Student: The target is a YdhG-like domain-containing protein from Micrococcales: MTHGEQDVDEWLDLQTHDLIDGARAVRAAILRTVPDATESVKWQAPNFALDDDFATFSMRRPGTLQVILHTGAKPKPELPAIQVDDVGGRLKWASHNRAIVTFTSNQDVVESLPQFEKTVGAWVKSL

The starting nanobody, numbered sequentially, is: EVQLVESGGGLVQAGGSLRLFCAASGFLSDRDFVAWLRQAPGKRREWVALILSEPVTVYADSVKDRFTISRDNAKNTVSLQMNSLKPEDTAIYFCARFGAVGGDLWGQGTQVTVSS

The predicted pose of the binder on its target:
Amino acid sequence: MTHGEQDVDEWLDLQTHDLIDGARAVRAAILRTVPDATESVKWQAPNFALDDDFATFSMRRPGTLQVILHTGAKPKPELPAIQVDDVGGRLKWASHNRAIVTFTSNQDVVESLPQFEKTVGAWVKSL
Amino acid sequence: EVQLVESGGGLVQAGGSLRLFCAASGFLSDRDFVAWLRQAPGKRREWVALILSEPVTVYADSVKDRFTISRDNAKNTVSLQMNSLKPEDTAIYFCARFGAVGGDLWGQGTQVTVSS
């Protein structure tokens, strides 16, 4: 049992999810796009932060992997104005500051990585 | 300029094994994803496997548990071990680099033929 910050590698190694290989690739894509990001396990999933959290995985549903892009949980006087091009139509906006990217297969992950990296880069640039 | 060259293709009987190699003629960043794709005559090109590093690998469902992609940074090569081959695996196999910046780089391809 980890205390405070759980190792994302260890968390991923314990998963039997259909898209676990895709999840490892998506994690790697985030880290190479945002090399200053720190990672942790939050809400029983991989989580990524700069000054605050900005991306969290959801792997609760078998056969799908979601990446929730957001602006974190710390109190802010004003939420960041997110400026991203939704090229490819991958984003499902839950609010002005919260968008969900859904992958439905490892092939979907592989085919979407270039656009996904651009989206993550634009997201963090807006923060 | 980086060029990718595939080798190791050939004729093999169903159930057999074959190992493909992809050699980069120039620098290949250890942050680049490298993939194998294949195209059978009259069909669309499809992804087979992708690697950044071990254990960051992804396989098409049709080849998972039969194919293994690996990367040798010292030799600047990526390989694809193909076991339990089926006639459906017959295709031209291409190596490609998938980078964060710029487009894809493609090799010329190597023919794999699996006979019954």
């Amino acid at each position: 049992m980890t205390h405070g910050e759980q190792d994302v590698d260890e968390w991923l190694d314990l998963q039997t999810h259909d898209l676990i290989d895709g999840a490892r690739a998506v994690r790697a894509a985030i880290l190479r796009t945002v090399p200053d990001a720190t990672e942790s396990v939050k809400w029983q999933a991989p989580n990524f932060a700069l000054d605050d959290d900005f991306a969290t995985f959801s792997m609760r549903r078998p056969g799908t992997l979601q990446v929730i892009l957001h602006t974190g949980a710390k109190p802010k006087p004003e939420l960041p104005a997110i400026q991203v091009d939704d090229v490819g139509g991958r984003l499902k906006w839950a609010s002005h500051n919260r968008a969900i990217v859904t992958f439905t297969s490892n092939q979907d992950v592989v085919e979407s990585l270039p656009q996904f990296e651009k989206t993550v880069g634009a997201w963090v640039k807006s923060l | 300029e980086v060029q990718l060259v595939e080798s190791g293709g050939g004729l093999v009987q169903a159930g057999g094994s074959l190992r493909l190699f992809c050699a980069a003629s120039g620098f290949l960043s250890d942050r680049d994803f490298v993939a194998w794709l294949r195209q059978a005559p009259g069909k669309r090109r499809e992804w087979v496997a992708l690697i950044l590093s071990e254990p960051v690998t992804v396989y098409a469902d049709s080849v998972k548990d039969r194919f293994t992609i690996s990367r040798d940074n010292a030799k600047n090569t990526v390989s694809l071990q193909m076991n339990s081959l089926k006639p459906e695996d017959t295709a031209i196999y291409f190596c490609a680099r998938f980078g964060a910046v710029g487009g894809d780089l493609w090799g010329q391809g190597t023919q794999v033929t699996v006979s019954s």

All structures and binding effects here are computed predictions, not measurements.

Trial 1 combines L52P, V58A and F98W. What do they replace?

Tutor: Binder Leu52 grazes target Ala28, Val58 rests against target Asn106 and Val110, and Phe98 against target Pro114. The combination is expected to hurt badly. No reliable pose emerges, and no single mutation can be blamed.

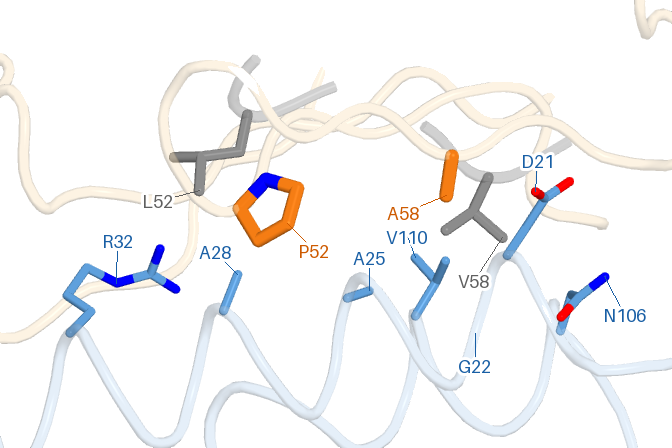
V58A and L52P near target Ala28, Asn106 and Val110, with old side chains gray, new ones orange and target residues blue. Each close-up shows one of several predicted models, with close polar atoms joined by dashes; the text counts only contacts that most of the models share.

Student: What about V58Q alone in trial 2?

Tutor: This CDR2 valine meets target Asn106 and Val110. Glutamine is expected to hurt greatly, leaving no dependable pose. Its polar amide probably suits the greasy Val110 surface poorly.

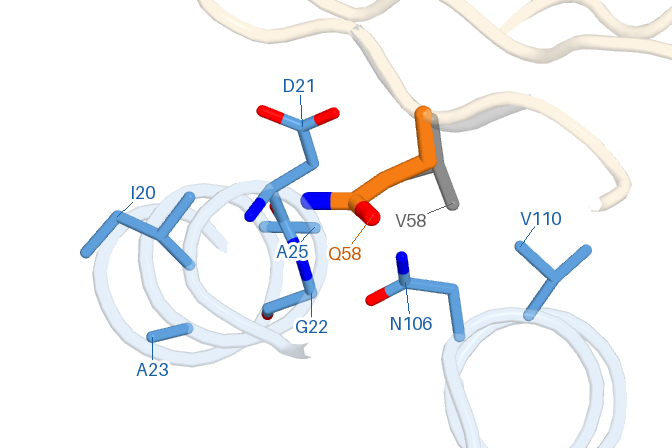
V58Q overlaid on the earlier pose, near target Asn106 and Val110.

Student: Trial 3 brings F33L, T57I and A100K.

Tutor: Binder Phe33, in CDR1, lies against target Arg32 and Leu113, while Thr57 brushes target Asp21 and Ala100 brushes Arg32. Expect these to hurt severely. Leu33 keeps only Leu113, Ile57 still skims Asp21, and Lys100 grazes target Arg32 and Thr33. Losing the ring or adding positive charge beside arginine could be responsible.

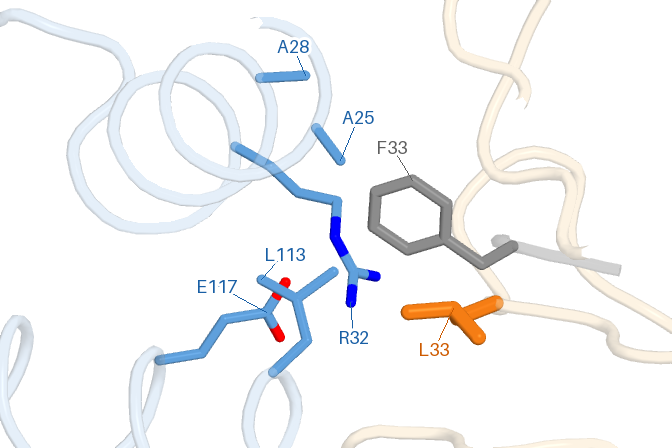
F33L near target Arg32 and Leu113.

Student: How does L50I fare in trial 4?

Tutor: Binder Leu50, in CDR2, leans on target Val110. The swap is expected to hurt. Isoleucine keeps that contact, and binder Phe33 and Leu52 even gain packing against target Glu117 and Ala28, respectively, so the contacts don't explain the loss.

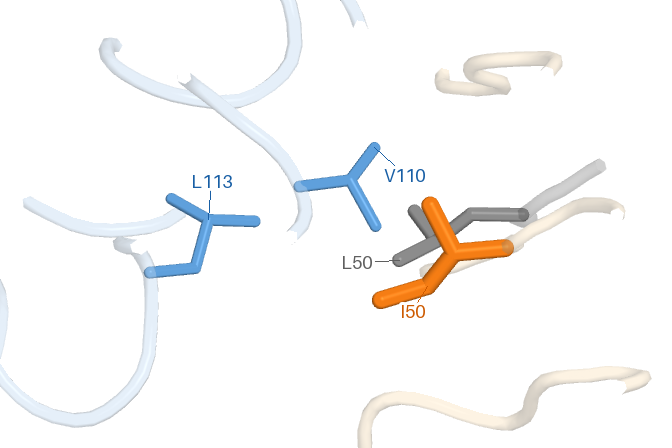
L50I near target Val110 and Leu113.

Student: And L50P in trial 5?

Tutor: It replaces the same leucine on target Val110, and is expected to hurt heavily. No trustworthy pose remains. Proline has less reach and lacks a backbone NH, so it may distort the binder's strand.

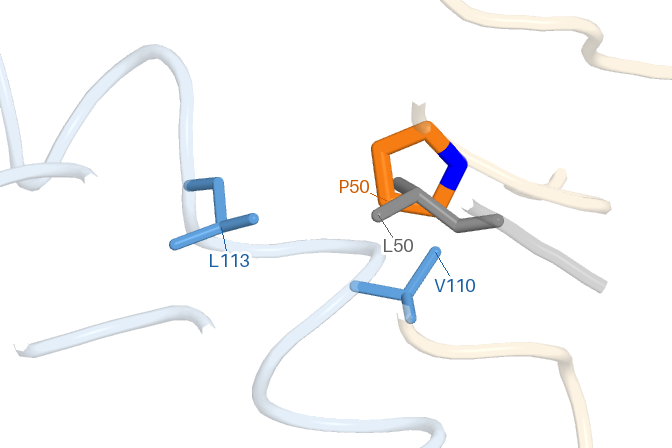
L50P near target Val110 and Leu113.

Student: Trial 6 tries F98I.

Tutor: Binder Phe98, in CDR3, sits against target Pro114. Isoleucine is expected to help, and this design becomes the baseline. Its backbone hydrogen-bonds to target Arg32, although binder Trp47 loses packing against target Glu111, and Val56 against target Ala28. Removing the ring perhaps lets the loop settle nearer the arginine.

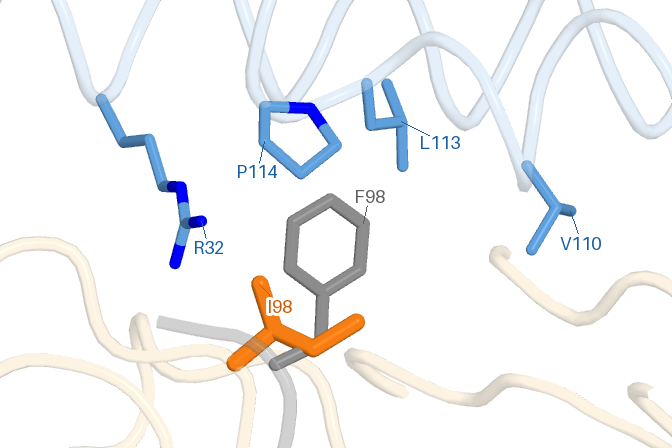
F98I near target Arg32 and Pro114.

Student: What happens with T57K, A100V and V101G in trial 7?

Tutor: In the baseline, binder Thr57 grazes target Asp21, Ala100 now presses against target Arg32, and Val101 has no lasting contact. Together the mutations are expected to help, and all three carry forward. Lys57 still only brushes Asp21, Val100 stays on Arg32, and Gly101 skims target Glu117 and Lys118. Valine may cover the arginine better, or glycine may relax the loop, but their contributions cannot be separated.

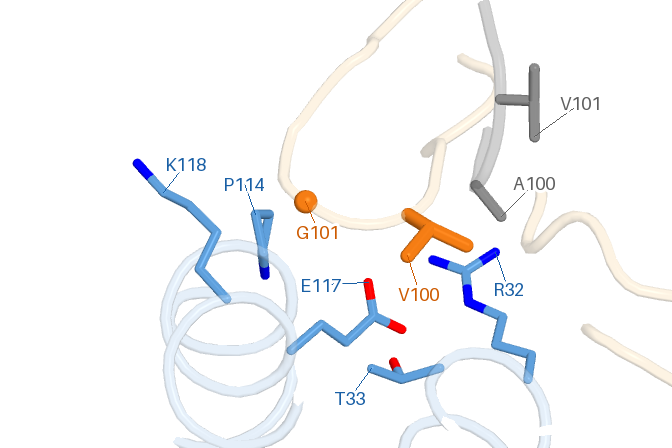
A100V and V101G near target Arg32, Glu117 and Lys118.

Student: Trial 8 makes K57S, V100N and G102R.

Tutor: Binder Lys57 brushes target Asp21, Val100 rests on target Arg32, and Gly102 touches nothing consistently. This set is expected to hurt substantially. Ser57 still grazes Asp21, but neither Asn100 nor Arg102 holds a contact. Binder Phe33 gains target Ala29 and Lys64 forms a salt bridge with Asp21, apparently without compensating. The lost packing on Arg32 is one plausible cause.

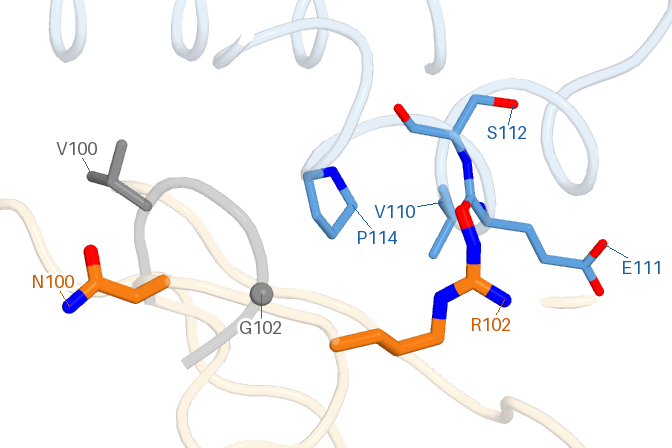
V100N and G102R near target Val110 and Pro114, with the old binder overlaid on the new pose.

Student: What does R31K do in trial 9?

Tutor: Binder Arg31, in CDR1, hydrogen-bonds to target Arg32 through its backbone. Lysine is expected to make little difference, so the baseline stays. The bond persists, presumably because either residue supplies the same backbone.

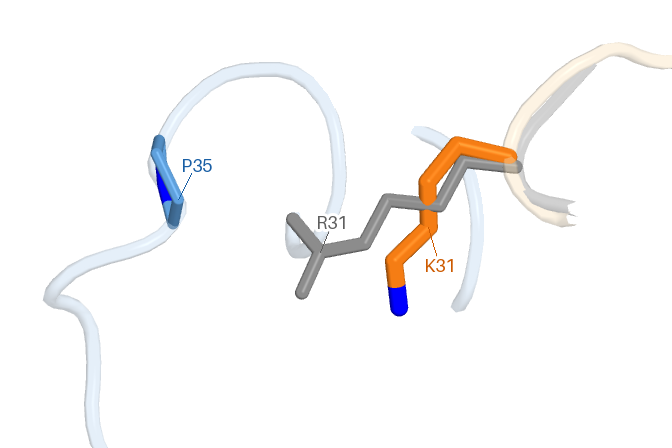
R31K near target Pro35.

Student: Trial 10 joins R31K with P55I and V56F.

Tutor: Besides Arg31's bond to target Arg32, binder Pro55 grazes target Arg24, and Val56 nestles against Arg24 and Ala25. These are expected to hurt sharply, with no credible pose. Since R31K alone is neutral, suspicion falls on the CDR2 pair: phenylalanine may crowd the target helix, or losing proline may loosen the loop.

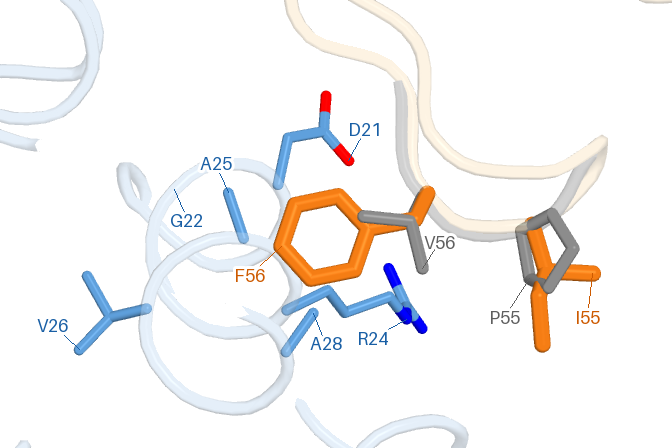
V56F and P55I overlaid on the earlier pose, near target Arg24 and Ala25.

Student: How about F33Y, L52V and V58A in trial 11?

Tutor: Binder Phe33 now covers target Ala25, Arg32 and Leu113. Leu52 skims target Ala28, and Val58 meets target Asp21, Asn106 and Val110. The trio is expected to hurt badly, and no convincing pose appears. An added hydroxyl or two shortened side chains could disturb the packing, though none is tested alone.

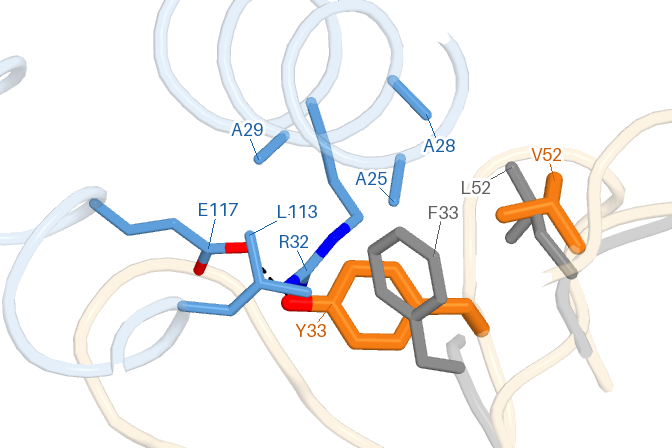
F33Y and L52V near target Ala28, Arg32 and Leu113.

Student: Trial 12 uses L50D, K57R and V100I.

Tutor: Binder Leu50 contacts target Val110, Lys57 grazes target Asp21, and Val100 lies on target Arg32. Expect this to hurt greatly. The pose becomes unreliable. Burying aspartate's charge against Val110 seems the likeliest cause, as the other swaps are conservative.

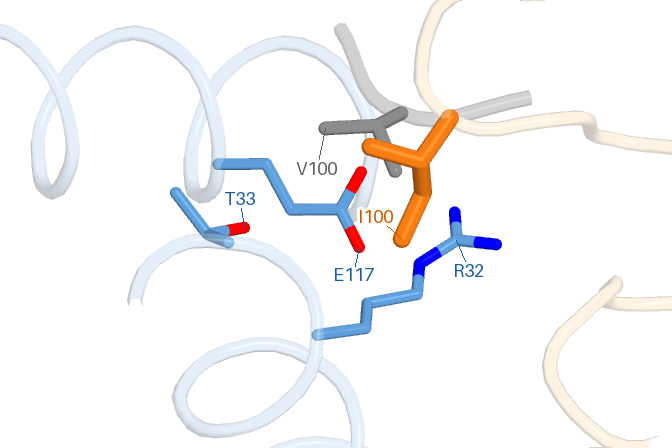
V100I overlaid on the earlier pose, near target Arg32 and Thr33.

Student: And V58L in trial 13?

Tutor: Binder Val58 touches target Asp21, Asn106 and Val110. Leucine is expected to leave binding about the same, and is not adopted. It keeps those contacts and adds target Gly22 and Ala25. Given the glutamine result, this spot seems to accept extra length if the side chain stays nonpolar.

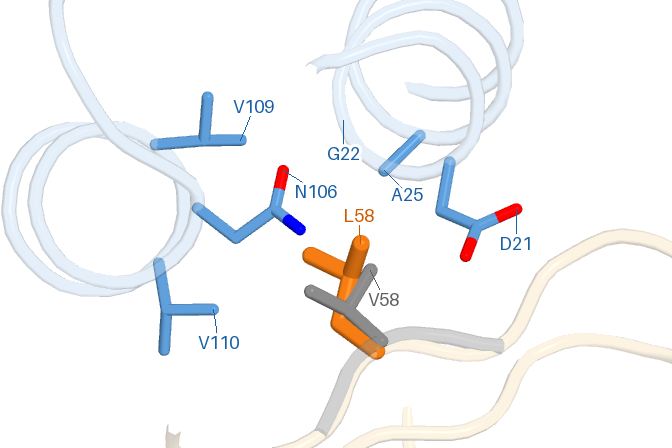
V58L near target Asp21, Gly22, Ala25, Asn106 and Val110.

Student: Trial 14 introduces F33M, G99K and G101M.

Tutor: Binder Phe33 spans target Ala25, Arg32 and Leu113, Gly99's backbone hydrogen-bonds to Arg32, and Gly101 brushes target Glu117 and Lys118. The changes are expected to hurt severely. Met33 loses Ala25, Lys99 merely grazes Arg32, and Met101 has no stable contact. Binder Trp47, Leu50 and Leu52 gain packing, while Trp47 loses target Gln107 and Val58 loses target Asp21. The missing hydrogen bond may matter, with lysine possibly repelled by Arg32.

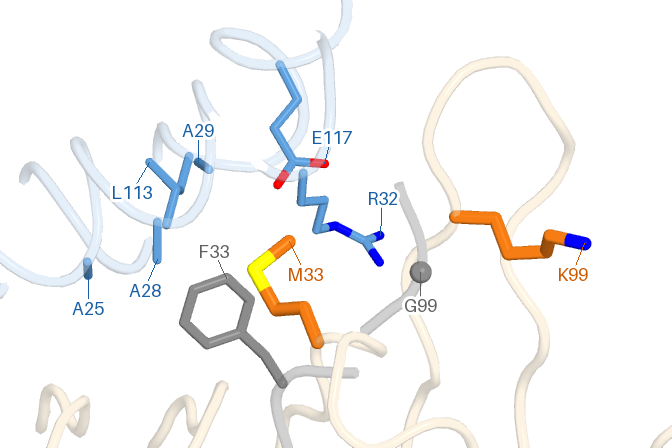
F33M and G99K near target Ala25, Arg32 and Leu113.

Student: What of V56L in trial 15?

Tutor: Binder Val56 sits against target Arg24 and Ala25. Lengthening it is expected to hurt. Leucine touches the same pair, so the contacts offer no explanation, though a compact side chain may fit this helix face better.

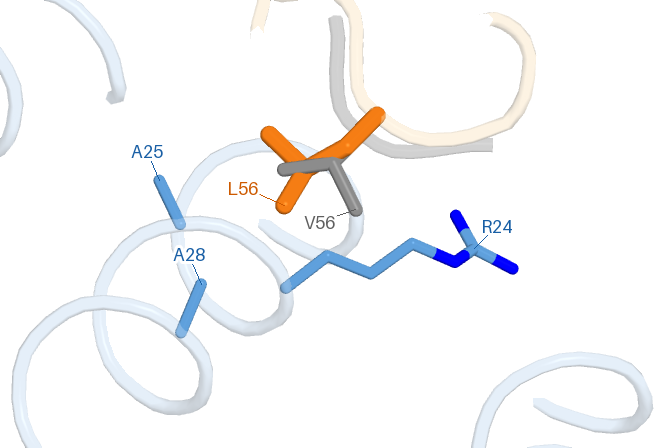
V56L near target Arg24, Ala25 and Ala28.

Student: Trial 16 combines L50V, L52T and I98L.

Tutor: Binder Leu50 rests on target Val110, Leu52 brushes target Ala28, and Ile98's backbone bonds to target Arg32. These are expected to hurt heavily, leaving no dependable pose. Valine shares the early branching of the unfavorable isoleucine at position 50, but the other mutations could also contribute.

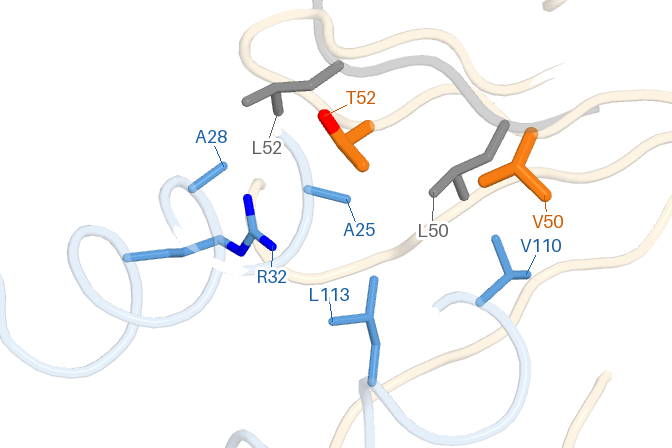
L50V and L52T near target Ala28 and Val110.

Student: What follows from R31Y, L50P and G99R in trial 17?

Tutor: Binder Arg31 and Gly99 both make backbone hydrogen bonds to target Arg32, and Leu50 contacts target Val110. The combination is expected to hurt greatly. The nanobody adopts a different pose: Tyr31 meets target Ile68, Ala94, Arg98 and Ile100, Pro50 meets target Gln44, and Arg99 presses against the like-charged target Arg98. L50P is already damaging alone and may suffice to dislodge the original pose.

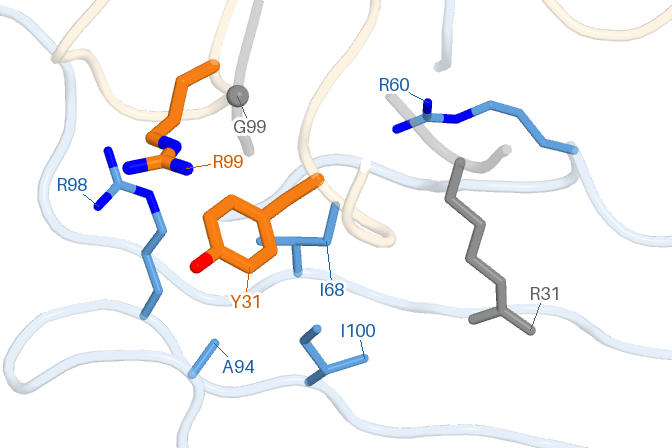
R31Y and G99R near target Ile68, Ala94, Arg98 and Ile100, with the old binder overlaid on the new pose.

Student: Which design is best overall?

Tutor: The one from trial 7, carrying T57K, F98I, A100V and V101G. It is predicted to bind far better than the start, with a confidently modelled interface: EVQLVESGGGLVQAGGSLRLFCAASGFLSDRDFVAWLRQAPGKRREWVALILSEPVKVYADSVKDRFTISRDNAKNTVSLQMNSLKPEDTAIYFCARIGVGGGDLWGQGTQVTVSS

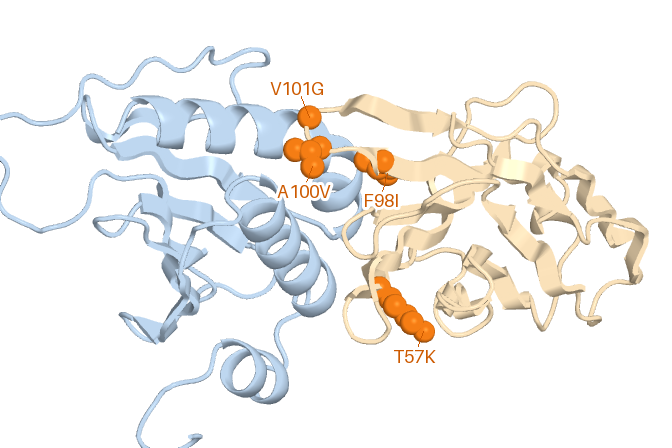
The whole final complex, with the target pale blue, the binder pale orange and side chains differing from the start as orange spheres.

Student: What does this target want from a binder?

Tutor: The predictions favor a largely nonpolar surface against its helices, with backbone hydrogen bonds to target Arg32 from binder positions 31, 98 and 99. Arginine or lysine serves at 31, and isoleucine beats phenylalanine at 98. The best design also has glycine at 99, valine at 100 against Arg32, and Phe33 covering target Ala25, Arg32 and Leu113, although these are never varied alone.

Around target Val110, the predictions favor leucine at binder position 50 and valine or leucine at 58, alongside the untested framework Trp47. Against target Arg24 and Ala25, compact Val56 is preferred.

They argue against isoleucine or proline at 50, glutamine at 58 and extra bulk at 56. More tentatively, since the evidence comes from combined mutations, they discourage positive side chains at 99 and 100, beside target Arg32.